Substitutions in a minibinder against a Streptomyces ATP/GTP-binding protein

The target is an ATP/GTP-binding protein from Streptomyces: MTAVGNTQPFCVLMAGLPGSGKTTLSSALTARGFIRLCPDEEMFRRHGVYGIDFPRGIFPALERPVLEEISIELGEQLRSGQDVVIDHGFWTPDDRARWRAIATDAGATVALVYLEASHEELWSRVSKRNARHEADPNSIYFSESDLLRYRTRFVPPGADEPHLVYDGNPESVLKFLQQ

The starting design is a 77-residue minibinder: GLLDVIKRLVKEAAAQARRSGETILLIGYTRRYIVYVVAHYNDDGEFEVWVFVIRRSDKQLVYRKRIRDKNIEKFVA

All structures and binding outcomes described here come from computation, and none has been measured in the lab.

Trial 1 is L25V, on the binder's first strand, where Leu25 rests against the target's Ala61 and Pro65. Predicted binding is much weaker, so leucine stays. The variant cannot be placed reliably on the target, which leaves no contacts to inspect. Valine is shorter and may fail to reach this helical surface.

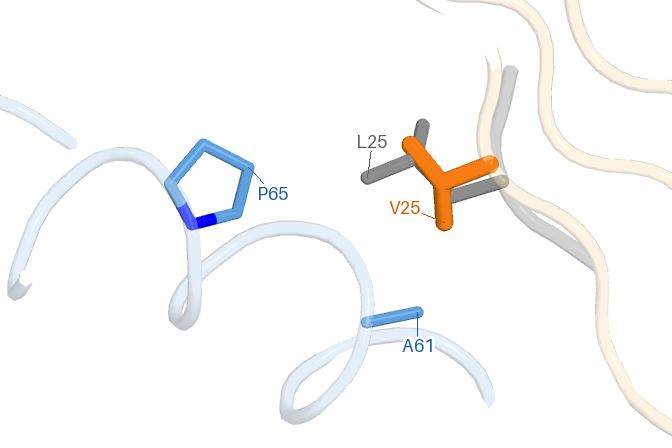
L25V beside target Ala61 and Pro65, with the old side chain in gray, the new one in orange and target residues in blue. In every panel, a dashed line is a polar contact in that particular model; only those that persist from model to model count as bonds in the text.

Trial 2 is L61K, in a binder loop. Leu61 lies against the target's Arg46 and His47, and its backbone hydrogen bonds to that of target Arg45. Predicted binding is stronger, and L61K is carried forward. Lysine keeps the backbone bond, adds a hydrogen bond to the backbone of target Phe44, and touches target Arg45, Arg46 and Gly48. Binder Lys59 also comes to rest against target Arg46. A long chain with a polar tip may suit this helix end, where backbone groups are within reach.

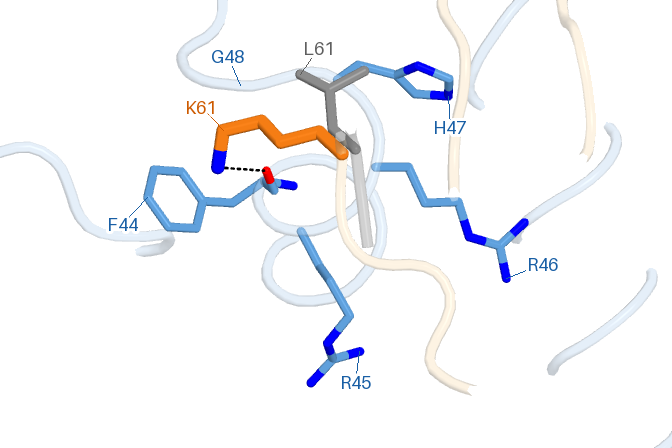
L61K with the target stretch from Phe44 to Gly48.

Trial 3, K59E, reverses a charge in the same loop. Lys59 forms a salt bridge with target Glu69 while lying against the similarly charged target Arg46. The result is much weaker predicted binding, and lysine is retained. Glutamate pairs with target Arg45, but it gives up the Glu69 bridge and sits near the negative target Glu42, while binder Lys61 stops packing against Arg45. The new pairing probably cannot make up for those costs.

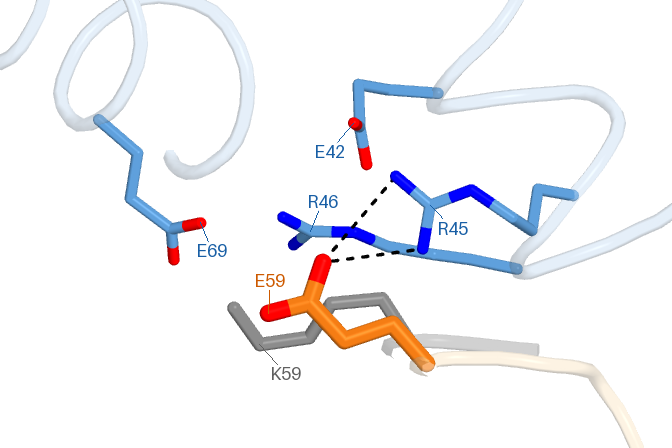
K59E among target Glu42, Arg45, Arg46 and Glu69.

Trial 4 makes Y36Q on the second strand, where Tyr36 hydrogen bonds to target Arg46 and leans on target His47. Predicted binding is stronger, so the best design so far now carries Y36Q and L61K. Gln36 hydrogen bonds to His47, and binder Lys61 gains contact with that histidine too. The slimmer polar side chain may let the binder fit around His47 more comfortably.

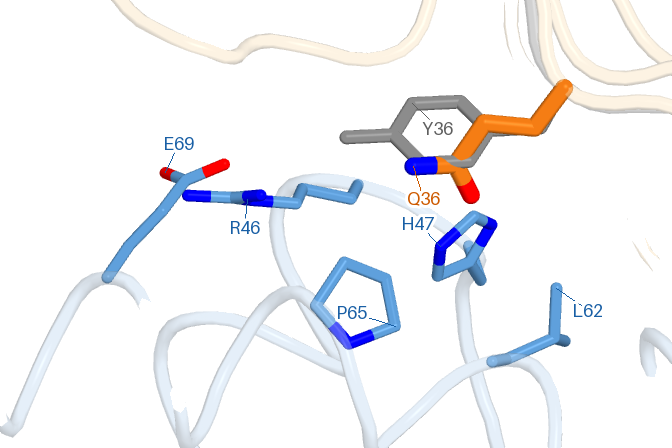
Y36Q with target Arg46, His47, Leu62, Pro65 and Glu69.

Trial 5 is H40R, further along that strand, where His40 touches target Ile58. Predicted binding weakens, and histidine stays. Arginine still reaches Ile58, but binder Val38 parts from target Leu62 and binder Gln60 from target Arg45. Accommodating the longer side chain may shift the binder.

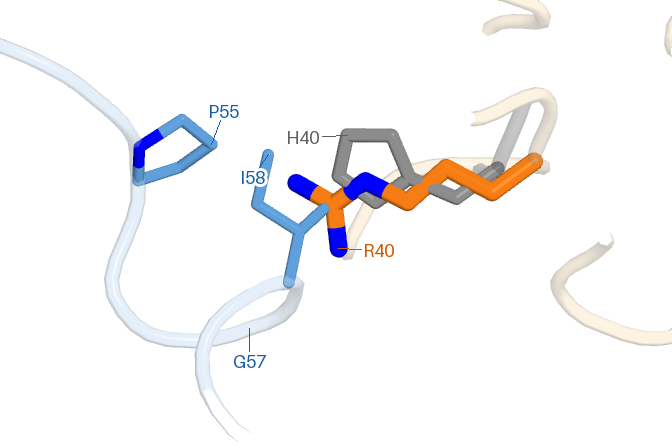
H40R near target Pro55, Gly57 and Ile58.

Trial 6, K61L, restores the original loop residue with Gln36 now present. Here Lys61 touches target Arg46, His47 and Gly48 and makes the backbone bond to Arg45. Predicted binding is essentially unchanged, and lysine remains. Leucine keeps these contacts except Gly48, and binder Arg64 regains a hydrogen bond to the His47 backbone. Lysine's earlier advantage therefore seems to depend on its surroundings, including the residue at binder position 36.

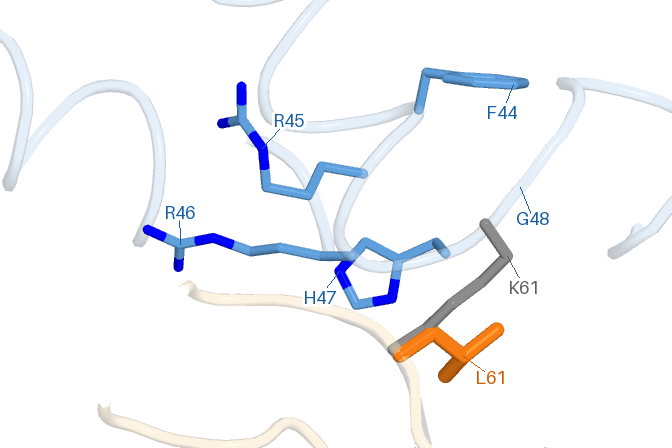
K61L alongside target residues Phe44 through Gly48.

Trial 7 is I54F, on the third strand, where Ile54 sits against target Arg46. Predicted binding is much weaker, and the substitution is dropped. The ring touches both Arg46 and His47 of the target, and binder Asp58 gains a backbone hydrogen bond to target Arg45. However, binder Gln36 loses its bond to His47, and binder Val38 and Phe52 lose touch with target Leu62 and Phe54, respectively. The added bulk probably pushes neighboring contacts apart.

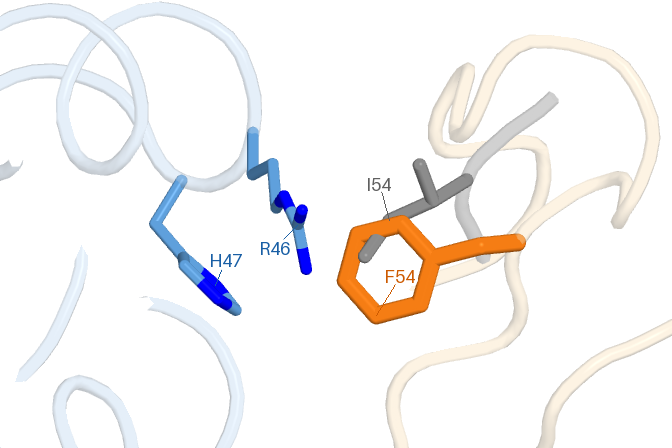
I54F next to target Arg46 and His47.

Trial 8, L25F, puts a ring where Leu25 meets target Ala61 and Pro65. This gives weaker predicted binding, so leucine is kept. Phenylalanine touches the same residues, but binder Ile27 comes away from Pro65 and binder Val38 from target Leu62. Together with the valine result, this suggests a site suited to leucine's size and shape.

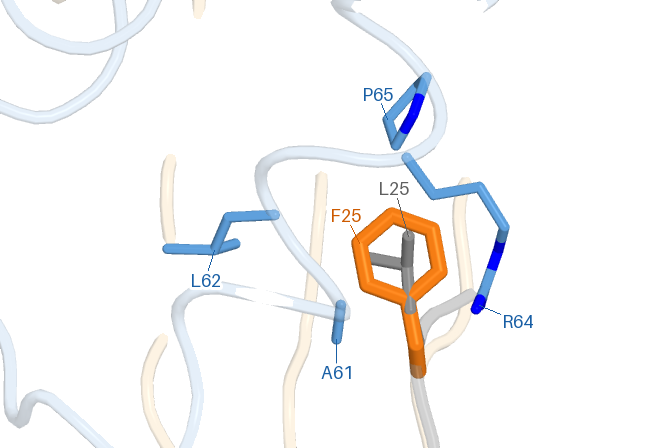
L25F with target Ala61, Leu62, Arg64 and Pro65.

Trial 9 is R64D, on the fourth strand. The binder's Arg64 lies against target Asp53, forming a salt bridge with it and a hydrogen bond to its backbone. Predicted binding is about the same, and arginine stays. Aspartate only grazes Asp53, while binder Lys61 exchanges its contact with target Gly48 for a hydrogen bond to the target His47 backbone. The salt bridge may be worth little, as is common when water competes for the charges, or the new bond may compensate.

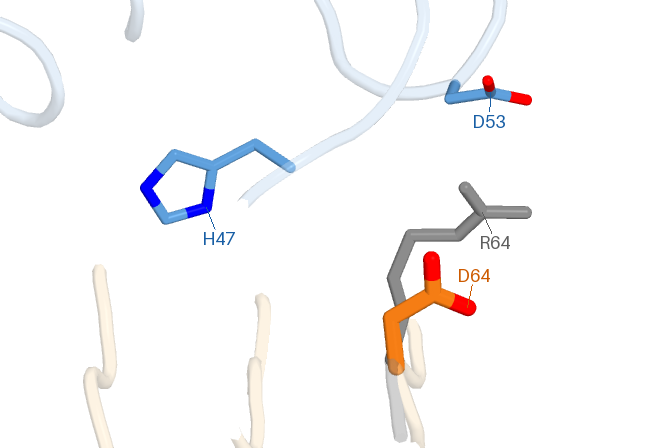
R64D with target His47 and Asp53.

Trial 10 makes F52I on the third strand, where Phe52 nestles among the target's His47, Phe54, Ile58 and Leu62. Predicted binding is much weaker, and phenylalanine is retained. No dependable bound arrangement emerges for the variant. A smaller, branched side chain probably cannot cover this largely hydrophobic patch as the flat ring does.

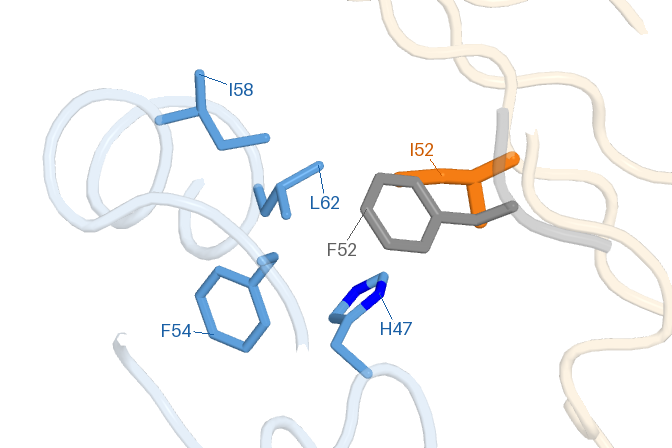
F52I among target His47, Phe54, Ile58 and Leu62.

Trial 11 is W50M, on the same strand. Trp50 spans target Asp53, Phe54, Pro55 and Ile58. With methionine, predicted binding is weaker, so tryptophan stays. Met50 keeps the hydrophobic partners but loses Asp53, while binder His40 picks up Pro55. A flexible chain seems only a partial replacement for the broad indole ring.

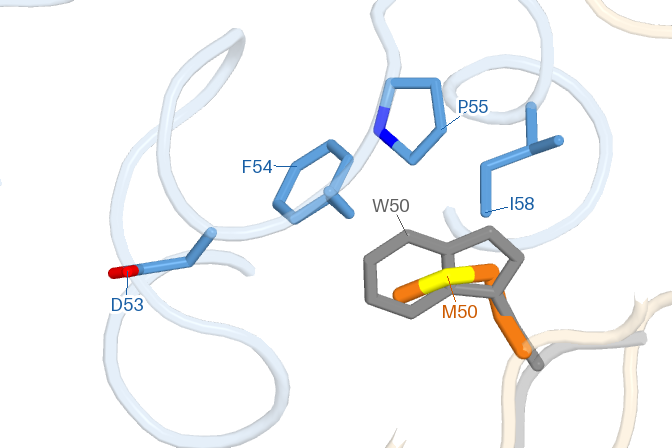
W50M against target Asp53, Phe54, Pro55 and Ile58.

Trial 12, I54E, places a negative charge where binder Ile54 touches target Arg46. Predicted binding is much weaker, and isoleucine remains. The modelled complex is too uncertain to show whether a salt bridge forms. Given the phenylalanine result, this position may need compact nonpolar packing against the arginine, with little tolerance for bulk or a partly buried charge.

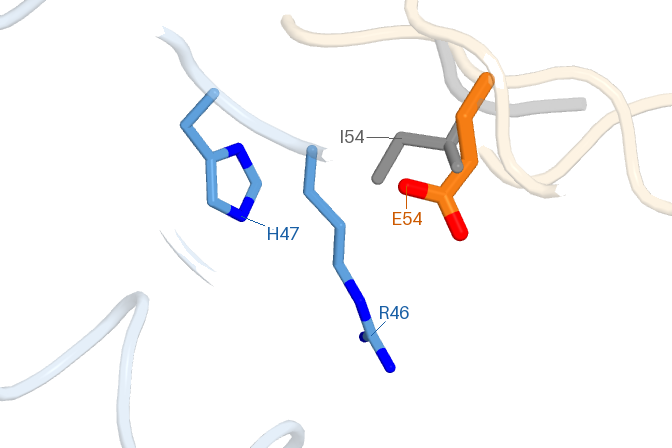
I54E beside target Arg46 and His47.

Trial 13 is E48Q, which removes the charge from a third-strand residue that only brushes target Pro55. Predicted binding comes out weaker, and glutamate is kept. Gln48 makes no consistent contact with the target, and the contacts do not explain the loss.

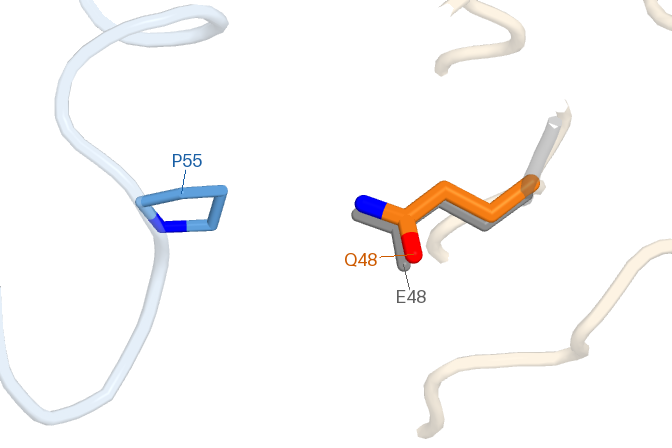
E48Q near target Pro55.

Trial 14, W50Y, puts a smaller aromatic ring where Trp50 covers target Asp53, Phe54, Pro55 and Ile58. Predicted binding is weaker than for the best design so far, which stands. Tyrosine reaches only Pro55 and Ile58. Binder Arg64 also loses its salt bridge to Asp53, and binder Gln60 its contact with target Arg45. Aromatic character alone is apparently not enough without tryptophan's reach.

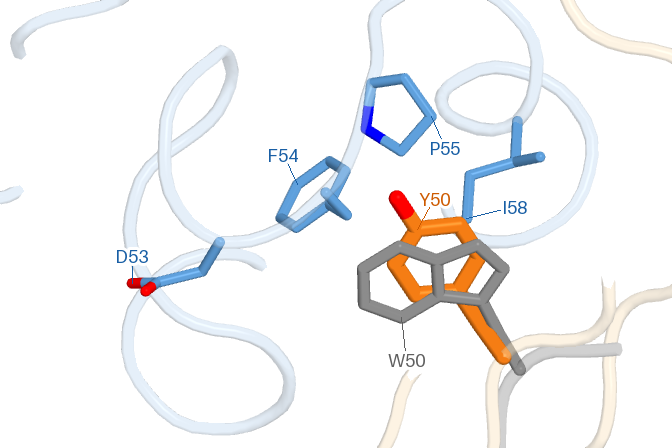
W50Y with target Asp53, Phe54, Pro55 and Ile58.

Trial 15 is W50T, which offers that same target patch a short, polar side chain in place of tryptophan. Predicted binding becomes much weaker, and Trp50 again stays. Threonine hardly reaches target Pro55 and Ile58. The smallest replacement at this position fares worst, which supports the idea that surface coverage matters.

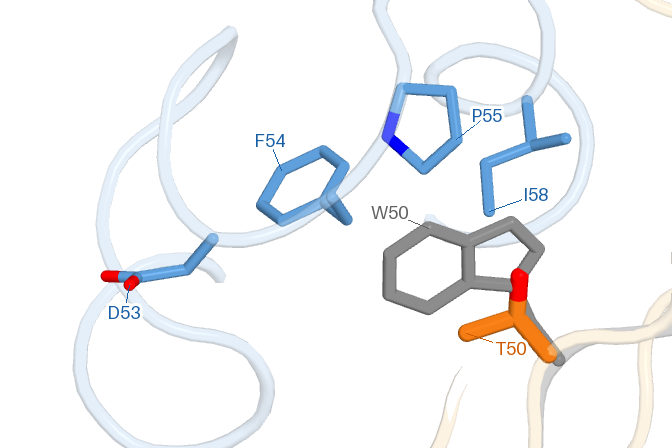
W50T beside target Asp53, Phe54, Pro55 and Ile58.

Trial 16 makes I27T on the first strand, where Ile27 touches target Pro65. There is no appreciable change in predicted binding, and isoleucine is retained. Threonine has no lasting target contact, suggesting that the original one contributes little.

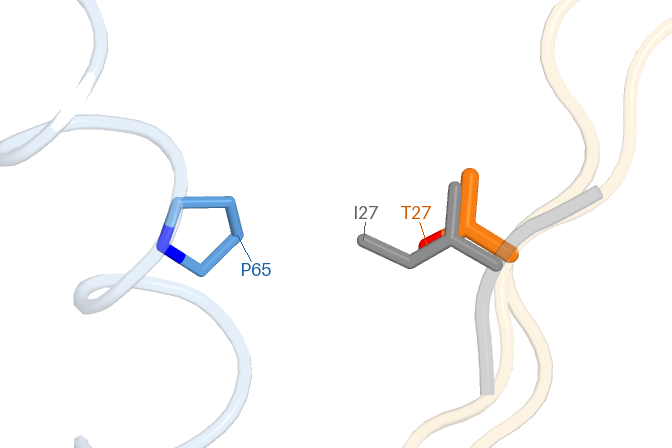
I27T near target Pro65.

Trial 17 is K61N. Binder Lys61 rests against target Arg46, His47 and Gly48, with its backbone bonded to Arg45. Predicted binding holds about level, and lysine stays. Asparagine keeps the Arg45 bond and the Arg46 contact, and adds a hydrogen bond to the Arg46 backbone. Binder Arg64 trades its salt bridge and hydrogen bond with target Asp53 for a bond to the His47 backbone. Leucine, lysine and asparagine all preserve the backbone link to Arg45, which may explain the tolerance here.

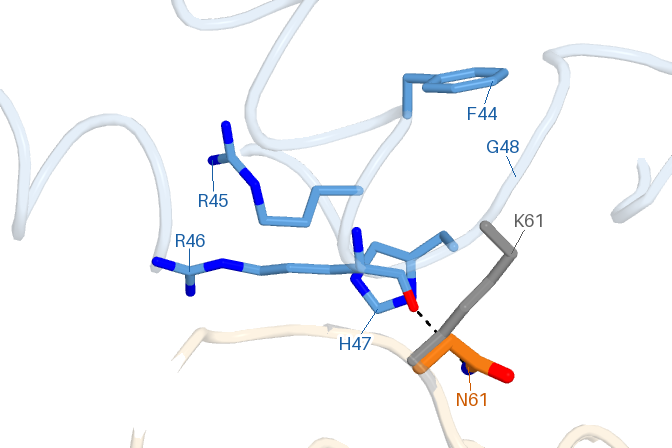
K61N with target Phe44, Arg45, Arg46, His47 and Gly48.

The best design overall carries Y36Q and L61K. Its interface is modelled with confidence, and its predicted binding is much stronger than that of the starting design.

Its sequence is: GLLDVIKRLVKEAAAQARRSGETILLIGYTRRYIVQVVAHYNDDGEFEVWVFVIRRSDKQKVYRKRIRDKNIEKFVA

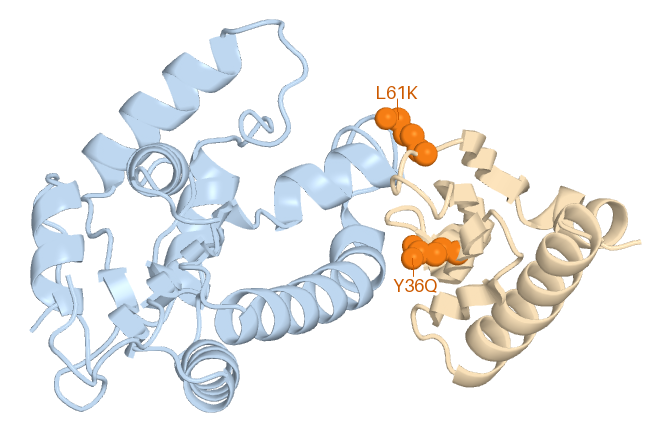
The whole final complex, with the target in pale blue, the binder in pale orange and the side chains of binder Gln36 and Lys61 as orange spheres.

Against this target, the predictions favor a binder that lays broad aromatic side chains over the patch formed by target Phe54, Pro55, Ile58 and Leu62. Binder Trp50 and Phe52 do that job, and every smaller replacement tried weakens predicted binding. Around them, medium-sized aliphatic residues are preferred: binder Leu25 against target Ala61 and Pro65, and binder Ile54 against target Arg46.

On the polar side, the predictions favor binder Gln36 as a hydrogen bond partner for target His47, binder Lys59 within reach of target Glu69, and a loop backbone at binder position 61 that pairs with target Arg45. Lysine helps there while Tyr36 is present, but with Gln36, leucine and asparagine do about as well. Binder positions 27 and 64 tolerate the substitutions tried, whereas binder His40 and Glu48 are preferred over arginine and glutamine, respectively.

The changes to avoid in the binder, according to these predictions, are shrinking the rings at 50 and 52, moving to valine or phenylalanine at 25, adding bulk at 54, and placing glutamate at 54 or 59, however inviting the nearby target arginines look.